Side-chain edits in a minibinder against a Hymenobacter DinB family protein

The target is a DinB family protein from Hymenobacter: MTEPKRIADQLRRAFDGDAWSGSSLQQTLAGITAAQAAAYPWPGVHTIGELVCHLAAWTATAAQRVQAREHTPMTRDDWPAFPVVADEAAWLRARQELHEAHEQLVALTEALPAAELDTVLGDVRERADGSGVTIYVLLHGIIQHYLYHAGQIALLRKFV

The starting minibinder is: ELVYDRLTPEEKRELEAIVAKYNAELAEAEKRGASNEVLWEIIARWHAEVDRFLEEAEERRRQQ

Folding the sequences together gives this model.
């Protein structure tokens, strides 16, 4: 198995992992209602709906950057708005957009030639000259992003 | 009524301390470039501590 296919497998496990483990993003979202997604669990934190939209925005941006082989600007807000009242259509749409961005990123990753993992994206936040972020680093960053926010969502759902 | 709204002021401070502890632990792990498995372990401990916190808070309410 090539390294891009191993990374794609890691993306899939973080997103769709073994149901009995309770650790994947999809497992964590299972059963969350639109009312729960809209509720602020306590002052100063994002809602679960906002977190799903945030995940979709960054996953889609990663897919765009992999496809372009360069640090393209983010076309969505970092923290897109989500309704603060129960909205079933908005909740379904947020989950669908995340799933679609995920499937796009997995497909792009699986198709990468292994040498292209070393392609440098010009992300100046990592280094002043923009030389610090490769496709490899970006993809592992998204895996970490999935795990972190899955854990955060699983925490927040205990309060809504 | 949300779970947070039912907590006492002392319980709210305890929750905030738990959240601050694990946010700091995650930030430090990210700074050192920790593996996905290390990040998952930190998140799992965060979950367990929140579960114990909620169980203890509910027990205190039953005794009042």
């Amino acid at each position: 198995m090539t390294e891009p296919k191993r990374i794609a497998d890691q993306l899939r496990r973080a997103f769709d992992g073994d149901a009995w483990s309770g650790s994947s993003l999809q497992q964590t979202l299972a059963g969350i209602t639109a009312a729960q997604a809209a509720a602020y669990p306590w002052p100063g934190v994002h809602t679960i709906g906002e977190l799903v939209c945030h995940l979709a925005a960054w996953t889609a941006t990663a897919a765009q950057r992999v496809q372009a082989r360069e640090h393209t600007p983010m076309t969505r807000d970092d923290w897109p708005a989500f309704p603060v009242v129960a909205d079933e259509a908005a909740w379904l749409r947020a989950r669908q957009e995340l799933h679609e961005a995920h499937e796009q990123l997995v497909a792009l990753t699986e198709a990468l030639p292994a040498a292209e993992l070393d392609t440098v994206l010009g992300d100046v936040r990592e280094r002043a000259d923009g030389s610090g972020v490769t496709i490899y680093v970006l993809l592992h960053g998204i895996i970490q992003h999935y795990l972190y926010h899955a854990g955060q969502i699983a925490l927040l759902r205990k309060f809504v | 009524e949300l779970v947070y709204d039912r907590l006492t002021p002392e319980e709210k401070r305890e929750l905030e301390a738990i959240v601050a502890k694990y946010n700091a632990e995650l930030a430090e792990a990210e700074k050192r470039g920790a593996s996905n498995e290390v990040l998952w372990e930190i998140i799992a401990r965060w979950h367990a501590e929140v579960d114990r916190f909620l169980e203890e808070a509910e027990e205190r309410r039953r005794q009042q």

All structures and binding outcomes here are computed predictions, not measurements.

Trial 1. Our model estimates that changing the binder's valine 19 to leucine and tryptophan 40 to glycine boosts binding. In the first helix, Leu19 keeps valine's contact with target Trp42, and its extra carbon may fit the ring more closely. In the second helix, Trp40 rested against target Ser23, whereas Gly40 only grazes target Ser21, so a bulky ring seems unnecessary beside this polar loop. Either edit could be responsible, and both carry forward in the current lead.

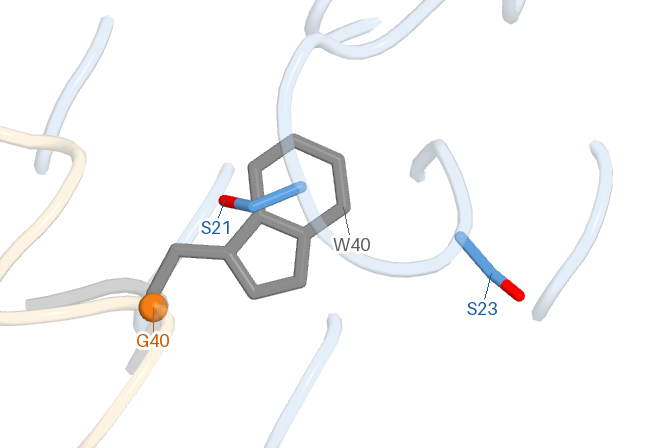
Binder tryptophan 40 to glycine near target Ser21 and Ser23, with the old side chain gray, the new residue orange and target residues blue. Throughout, dashed lines are the polar contacts of just the one model drawn; the text counts only contacts that most of the models share.

Trial 2. The binder is modified through tryptophan 46 to isoleucine and histidine 47 to arginine, and its predicted affinity falls. Both sit in the second helix. Ile46 still meets target Leu155, though with a smaller side chain. Arg47 retains target Ala154 but loses histidine's contact with target Leu155 and its hydrogen bond to the backbone of target Gly151. Thinner coverage of this helix may explain the drop, and neither edit is kept.

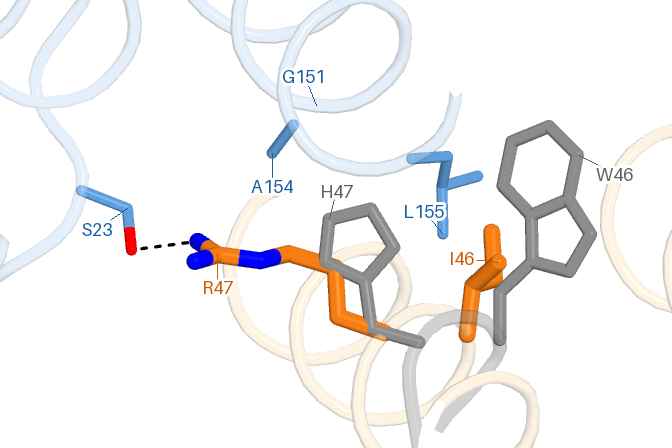
Binder tryptophan 46 to isoleucine and histidine 47 to arginine, with target Gly151, Ala154 and Leu155.

Trial 3. Following the edits glutamate 30 to aspartate and leucine 54 to glutamate, modelled binding is greatly reduced. In the current lead, Glu30 only brushes target Tyr148, while Leu54 lies against target Lys158 and Phe159. The variant cannot be placed reliably, so its contacts are unknown, but putting a charge where leucine covers an aromatic ring is plausibly costly.

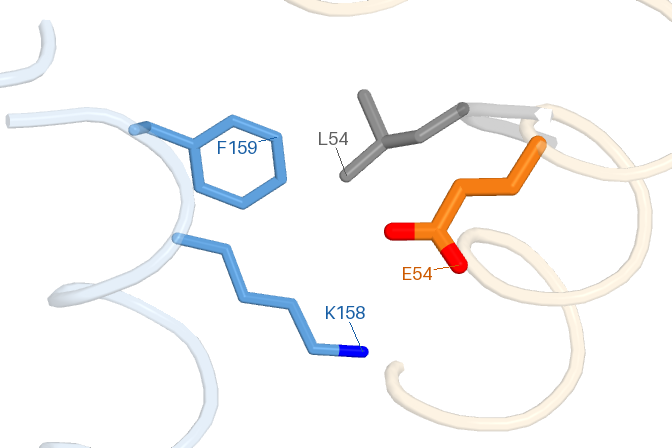
Binder leucine 54 to glutamate, with target Lys158 and Phe159.

Trial 4. The variant with histidine 47 to glutamate and valine 50 to leucine is predicted to bind worse. Glu47 forms a salt bridge with target Lys158 but gives up the hydrogen bond to target Gly151. Leu50 keeps target Leu155 and loses target Phe159. A new charge pair need not repay such losses, perhaps because binder Asp51 already pairs with that lysine. The current lead stays.

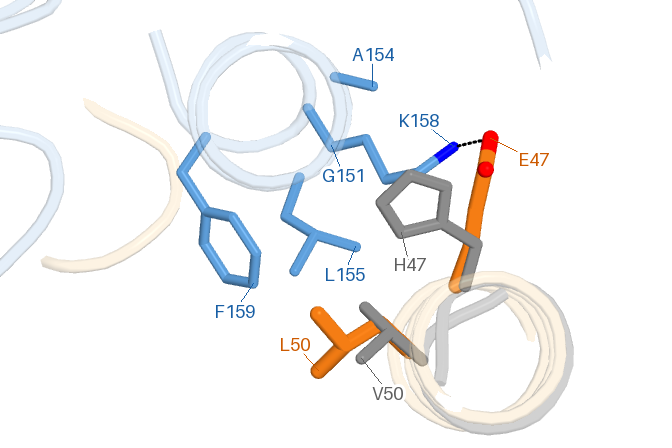
Binder histidine 47 to glutamate and valine 50 to leucine, with target Gly151, Leu155, Lys158 and Phe159.

Trial 5. The variant with valine 3 to tyrosine and glutamate 16 to phenylalanine is expected to bind far less tightly than the current lead. Val3, in the binder's opening loop, sits against target Phe159, while Glu16 has no consistent partner on the target. No dependable complex emerges for the variant. Tyrosine may be too large for valine's place, although the other edit could also contribute.

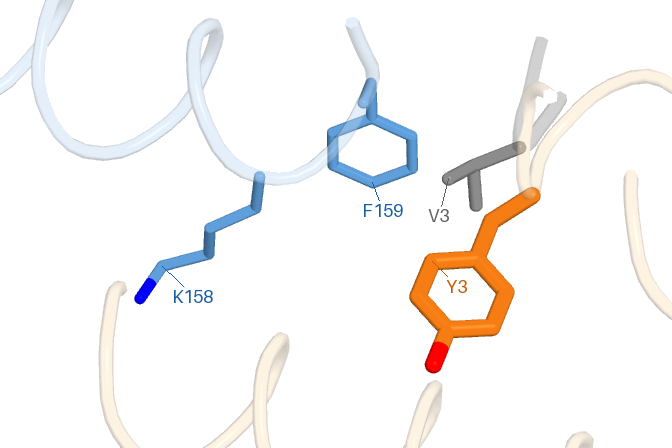
Binder valine 3 to tyrosine, overlaid on the earlier pose, with target Lys158 and Phe159.

Trial 6. Our model estimates that leucine 2 to valine together with leucine 39 to methionine sharply diminishes binding. Val2, like the leucine before it, only skims the target around its Tyr40 and Phe159. In the second helix, Leu39 rests on target Gln144, which the more flexible Met39 hardly touches. These modest contact changes do not fully explain so large a drop, and both edits are discarded.

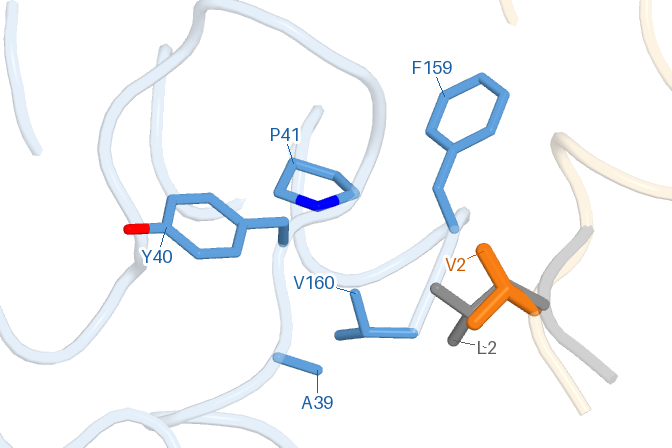
Binder leucine 2 to valine, with target Ala39, Tyr40, Pro41, Phe159 and Val160.

Trial 7. The binder is modified through asparagine 36 to lysine and histidine 47 to serine, and its computed affinity falls steeply. In the current lead, Asn36 contacts target Trp20, and His47 hydrogen-bonds to target Gly151. The variant has no trustworthy placement. A long, charged lysine may fit poorly where the compact asparagine sits, but its effect cannot be separated from serine's.

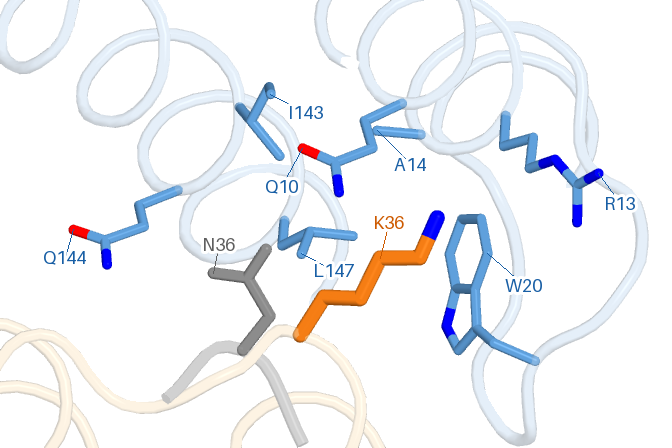
Binder asparagine 36 to lysine, with target Arg13, Trp20, Gln144 and Leu147.

Trial 8. Following aspartate 51 to glutamate and leucine 54 to methionine, predicted binding is much reduced. The current lead holds target Lys158 through a salt bridge from Asp51 and packing from Leu54, which also covers target Phe159. Both edits look conservative, yet the variant's position on the target is uncertain. This end of the second helix may depend on side-chain length and shape as well as charge and hydrophobicity.

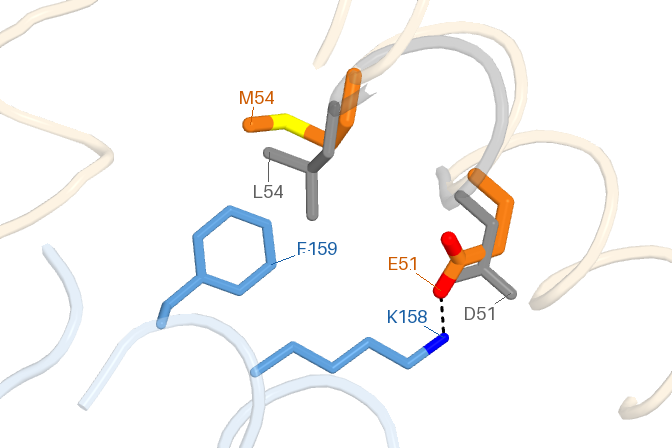
Binder aspartate 51 to glutamate and leucine 54 to methionine, with target Lys158 and Phe159.

Trial 9. The variant with leucine 2 to serine and asparagine 23 to alanine binds far worse, by prediction. Both positions touch the target only lightly before and after, but the whole binder shifts. Its Asn36 and Leu39 gain contact with target Tyr148, while its Val3, Tyr4 and Leu26 lose target Phe159, Pro43 and Tyr148, respectively. Peripheral residues may thus help position the ones that carry the interface. Neither edit is kept.

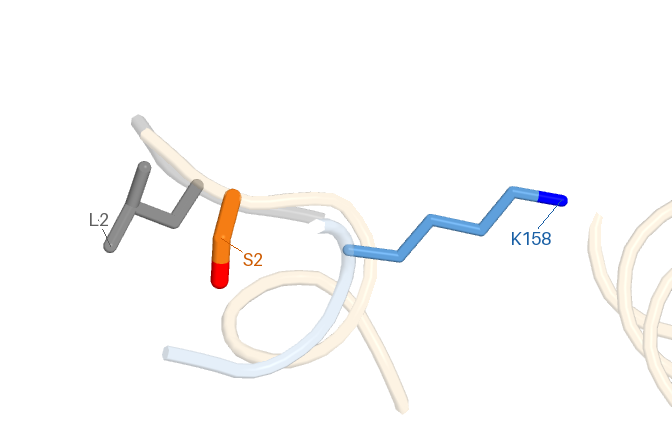
Binder leucine 2 to serine, with target Lys158 and the old binder overlaid on the new pose.

Trial 10. The variant with leucine 19 to phenylalanine and aspartate 51 to glutamine is expected to bind much less tightly than the current lead. Without a reliable complex, only the old contacts offer clues. Neutral glutamine cannot reproduce Asp51's salt bridge to target Lys158, and phenylalanine may crowd target Trp42, beside which both valine and leucine fit.

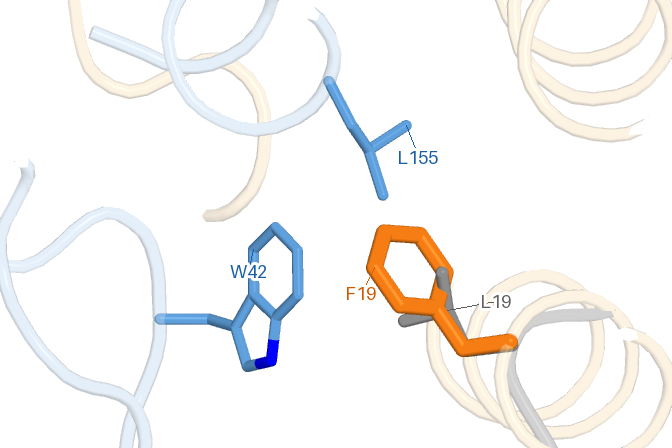
Binder leucine 19 to phenylalanine, overlaid on the earlier pose, with target Trp42 and Leu155.

Trial 11. Our model estimates that glutamate 1 to leucine with isoleucine 43 to phenylalanine greatly boosts binding. Position 1 makes no lasting target contact in either form. In the second helix, Ile43 touched target Leu147, whereas Phe43 spreads across target Tyr148, Gly151 and Gln152. Glycine has no side chain and leaves a hollow on a helix that a flat ring can fill. That is the likelier source of the gain, although the edits are not tested separately. Binder Asn36 also gains packing against target Gln144, and both edits join the current lead.

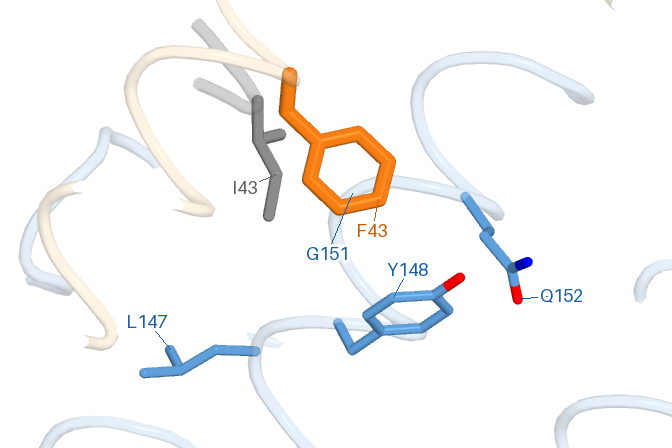
Binder isoleucine 43 to phenylalanine, with target Leu147, Tyr148, Gly151 and Gln152.

Trial 12. The binder is modified through leucine 2 to tryptophan and valine 3 to tyrosine, and its predicted affinity plunges. In the current lead, Leu2 nestles against target Ala39 and Val160, and Val3 against target Phe159. The variant finds no convincing placement. As in trial 5, which shares Tyr3, large aromatics may overfill the space available to the opening loop.

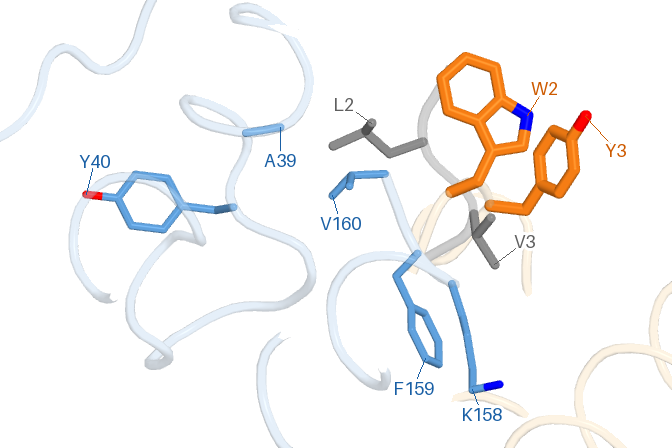
Binder leucine 2 to tryptophan and valine 3 to tyrosine, overlaid on the earlier pose, with target Ala39, Phe159 and Val160.

Trial 13. Following leucine 39 to valine and phenylalanine 43 to tyrosine, computed binding is reduced. Tyr43 keeps the ring's contacts and adds a hydrogen bond to the backbone of target Tyr148. However, the shorter Val39 no longer reaches target Gln144, and binder Asn36 loses its hydrogen bond and packing there too. Those losses, or the cost of burying a hydroxyl, may outweigh the new bond. The current lead is unchanged.

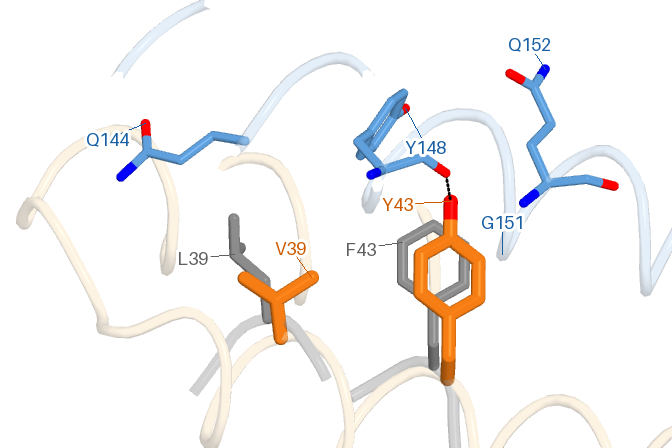
Binder leucine 39 to valine and phenylalanine 43 to tyrosine, with target Gln144, Tyr148, Gly151 and Gln152.

Trial 14. The variant with leucine 15 to isoleucine and alanine 34 to glutamate is modelled as binding worse. Position 15 still meets target Phe159, and position 34, between the binder's helices, still only brushes target Gln144. Binder His47 moves its packing from target Gly151 to target Ala154. The contacts offer no clear explanation, and both edits are dropped.

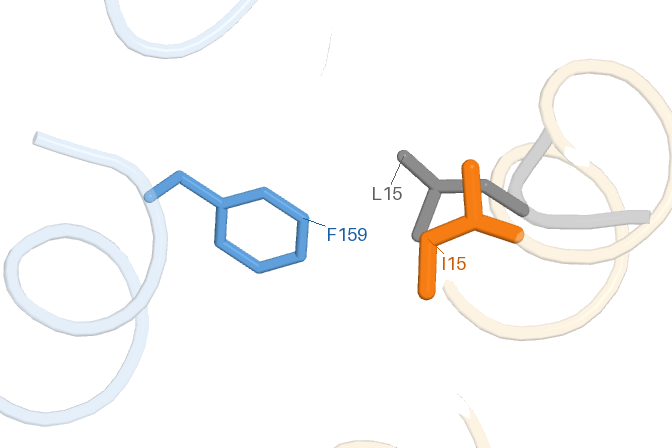
Binder leucine 15 to isoleucine, with target Phe159.

Trial 15. The variant with asparagine 36 to tryptophan and leucine 54 to methionine is predicted to bind far less tightly than the current lead. Trp36 lies against target Ser21 and Leu147 but lacks asparagine's hydrogen bond to target Gln144. That glutamine also loses binder Leu39, though it gains a bond to the backbone of binder Ala34. Met54 contacts target Lys158 in place of target Phe159. Disturbing both ends of the second helix probably accounts for the loss.

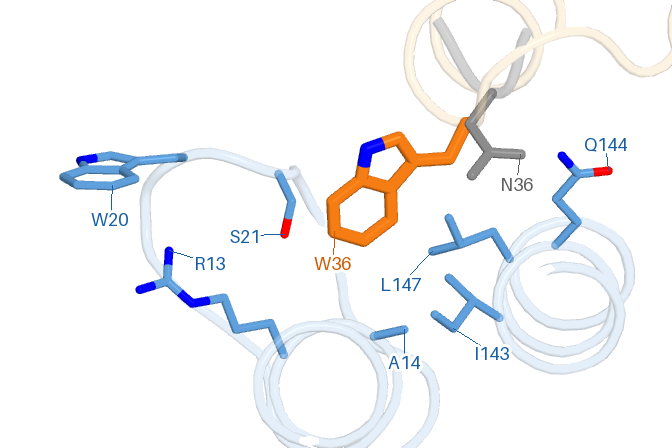
Binder asparagine 36 to tryptophan, with target Trp20, Ser21, Gln144 and Leu147.

Trial 16. Our model estimates that glutamate 30 to tryptophan with glycine 40 to valine leaves binding about the same. Trp30 only grazes target Gln144 and Tyr148, while Val40 settles against target Ser21 and Leu147. Target Gln144 gains a hydrogen bond to the backbone of binder Ala34 but loses packing from binder Asn36 and Leu39. Gains and losses appear to cancel, and the current lead is retained.

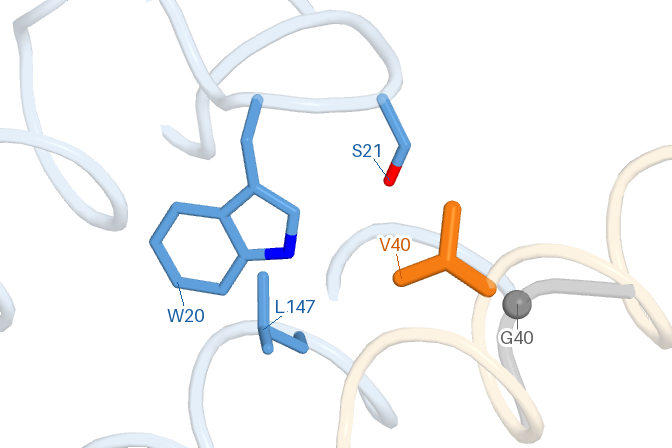
Binder glycine 40 to valine, with target Trp20, Ser21 and Leu147.

Trial 17. The binder is modified through histidine 47 to glycine and valine 50 to leucine, and its predicted affinity rises. Gly47 gives up the hydrogen bond to target Gly151 and makes only faint contact, but binder Phe43 now reaches target Leu155. Leu50 holds both target Leu155 and Phe159, whereas in trial 4, alongside Glu47 and Ile43, it lost the latter. Removing histidine may give the larger hydrophobic neighbours room to settle, suggesting that an edit's value depends on its surroundings. Both edits enter the current lead.

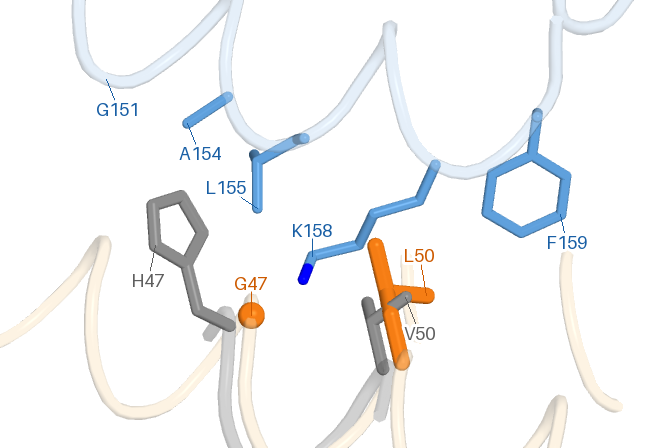
Binder histidine 47 to glycine and valine 50 to leucine, with target Gly151, Leu155, Lys158 and Phe159.

Trial 18. Following leucine 2 to arginine and tyrosine 4 to leucine, modelled binding is strongly reduced. Arg2 loses leucine's contact with target Ala39 and merely skims target Tyr40. Leu4 keeps target Trp42 but not target Pro43, which the tyrosine also covered. Aromatic rings stack well on proline, so losing that pairing may add to the cost of a charge at position 2. Neither edit is kept.

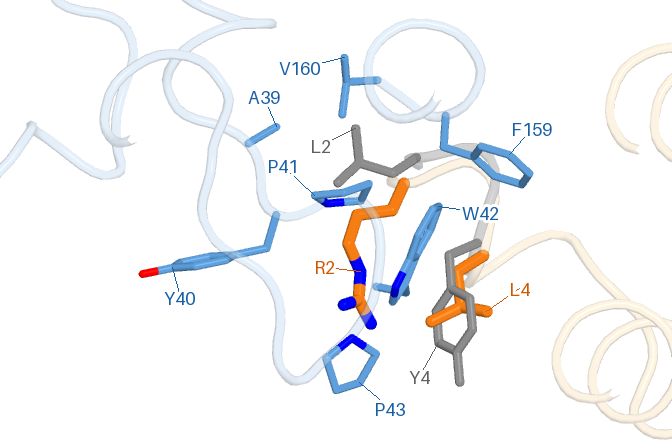
Binder leucine 2 to arginine and tyrosine 4 to leucine, with target Ala39, Tyr40, Trp42 and Pro43.

The best design overall comes from trial 17 and is predicted to bind far better than the start. It carries Leu1, Leu19, Gly40, Phe43, Gly47 and Leu50, and its sequence is: LLVYDRLTPEEKRELEAILAKYNAELAEAEKRGASNEVLGEIFARWGAELDRFLEEAEERRRQQ

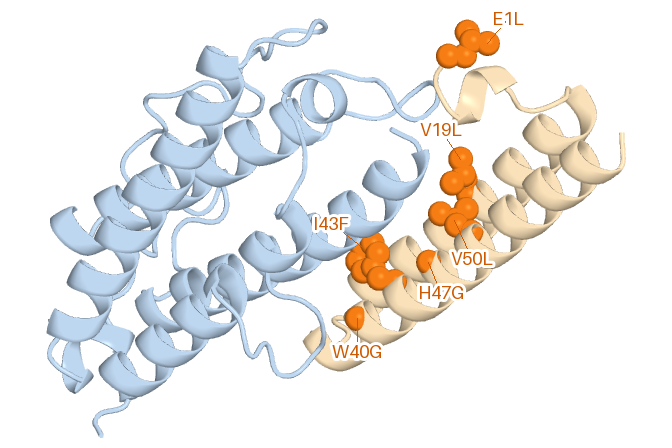
The final complex, with the target pale blue, the binder pale orange and side chains that differ from the start as orange spheres.

Against this target, the predictions favor a mostly hydrophobic binder face along the target helix that runs through Gln144 to Phe159. At its centre, binder Phe43 covers target Tyr148, Gly151, Gln152 and Leu155. Binder Trp46 and Leu50 also meet target Leu155, and binder Val3, Leu15, Leu50 and Leu54 surround target Phe159 with aliphatic side chains. Binder positions 40 and 47 can be as small as glycine, the latter when accompanied by Phe43 and Leu50.

Compact polar residues are favored on either side, with binder Asn36 hydrogen-bonding to target Gln144, supported by binder Leu39, and binder Asp51 pairing with target Lys158. Binder Leu26 and Glu30 meet target Tyr148. On the neighbouring target loop, Ala39 takes binder Leu2, Trp42 takes binder Leu19, and Trp42 and Pro43 share the ring of binder Tyr4.

Because the edits come in pairs, warnings about single positions remain inferences. The predictions disfavor variants that put large aromatics at binder positions 2, 3, 19 or 36, place charges at 2, 36, 47 or 54, or replace Leu39, Asp51 or Leu54 even with close relatives. They also give little reward for a new hydrogen bond or salt bridge that comes at the expense of existing packing.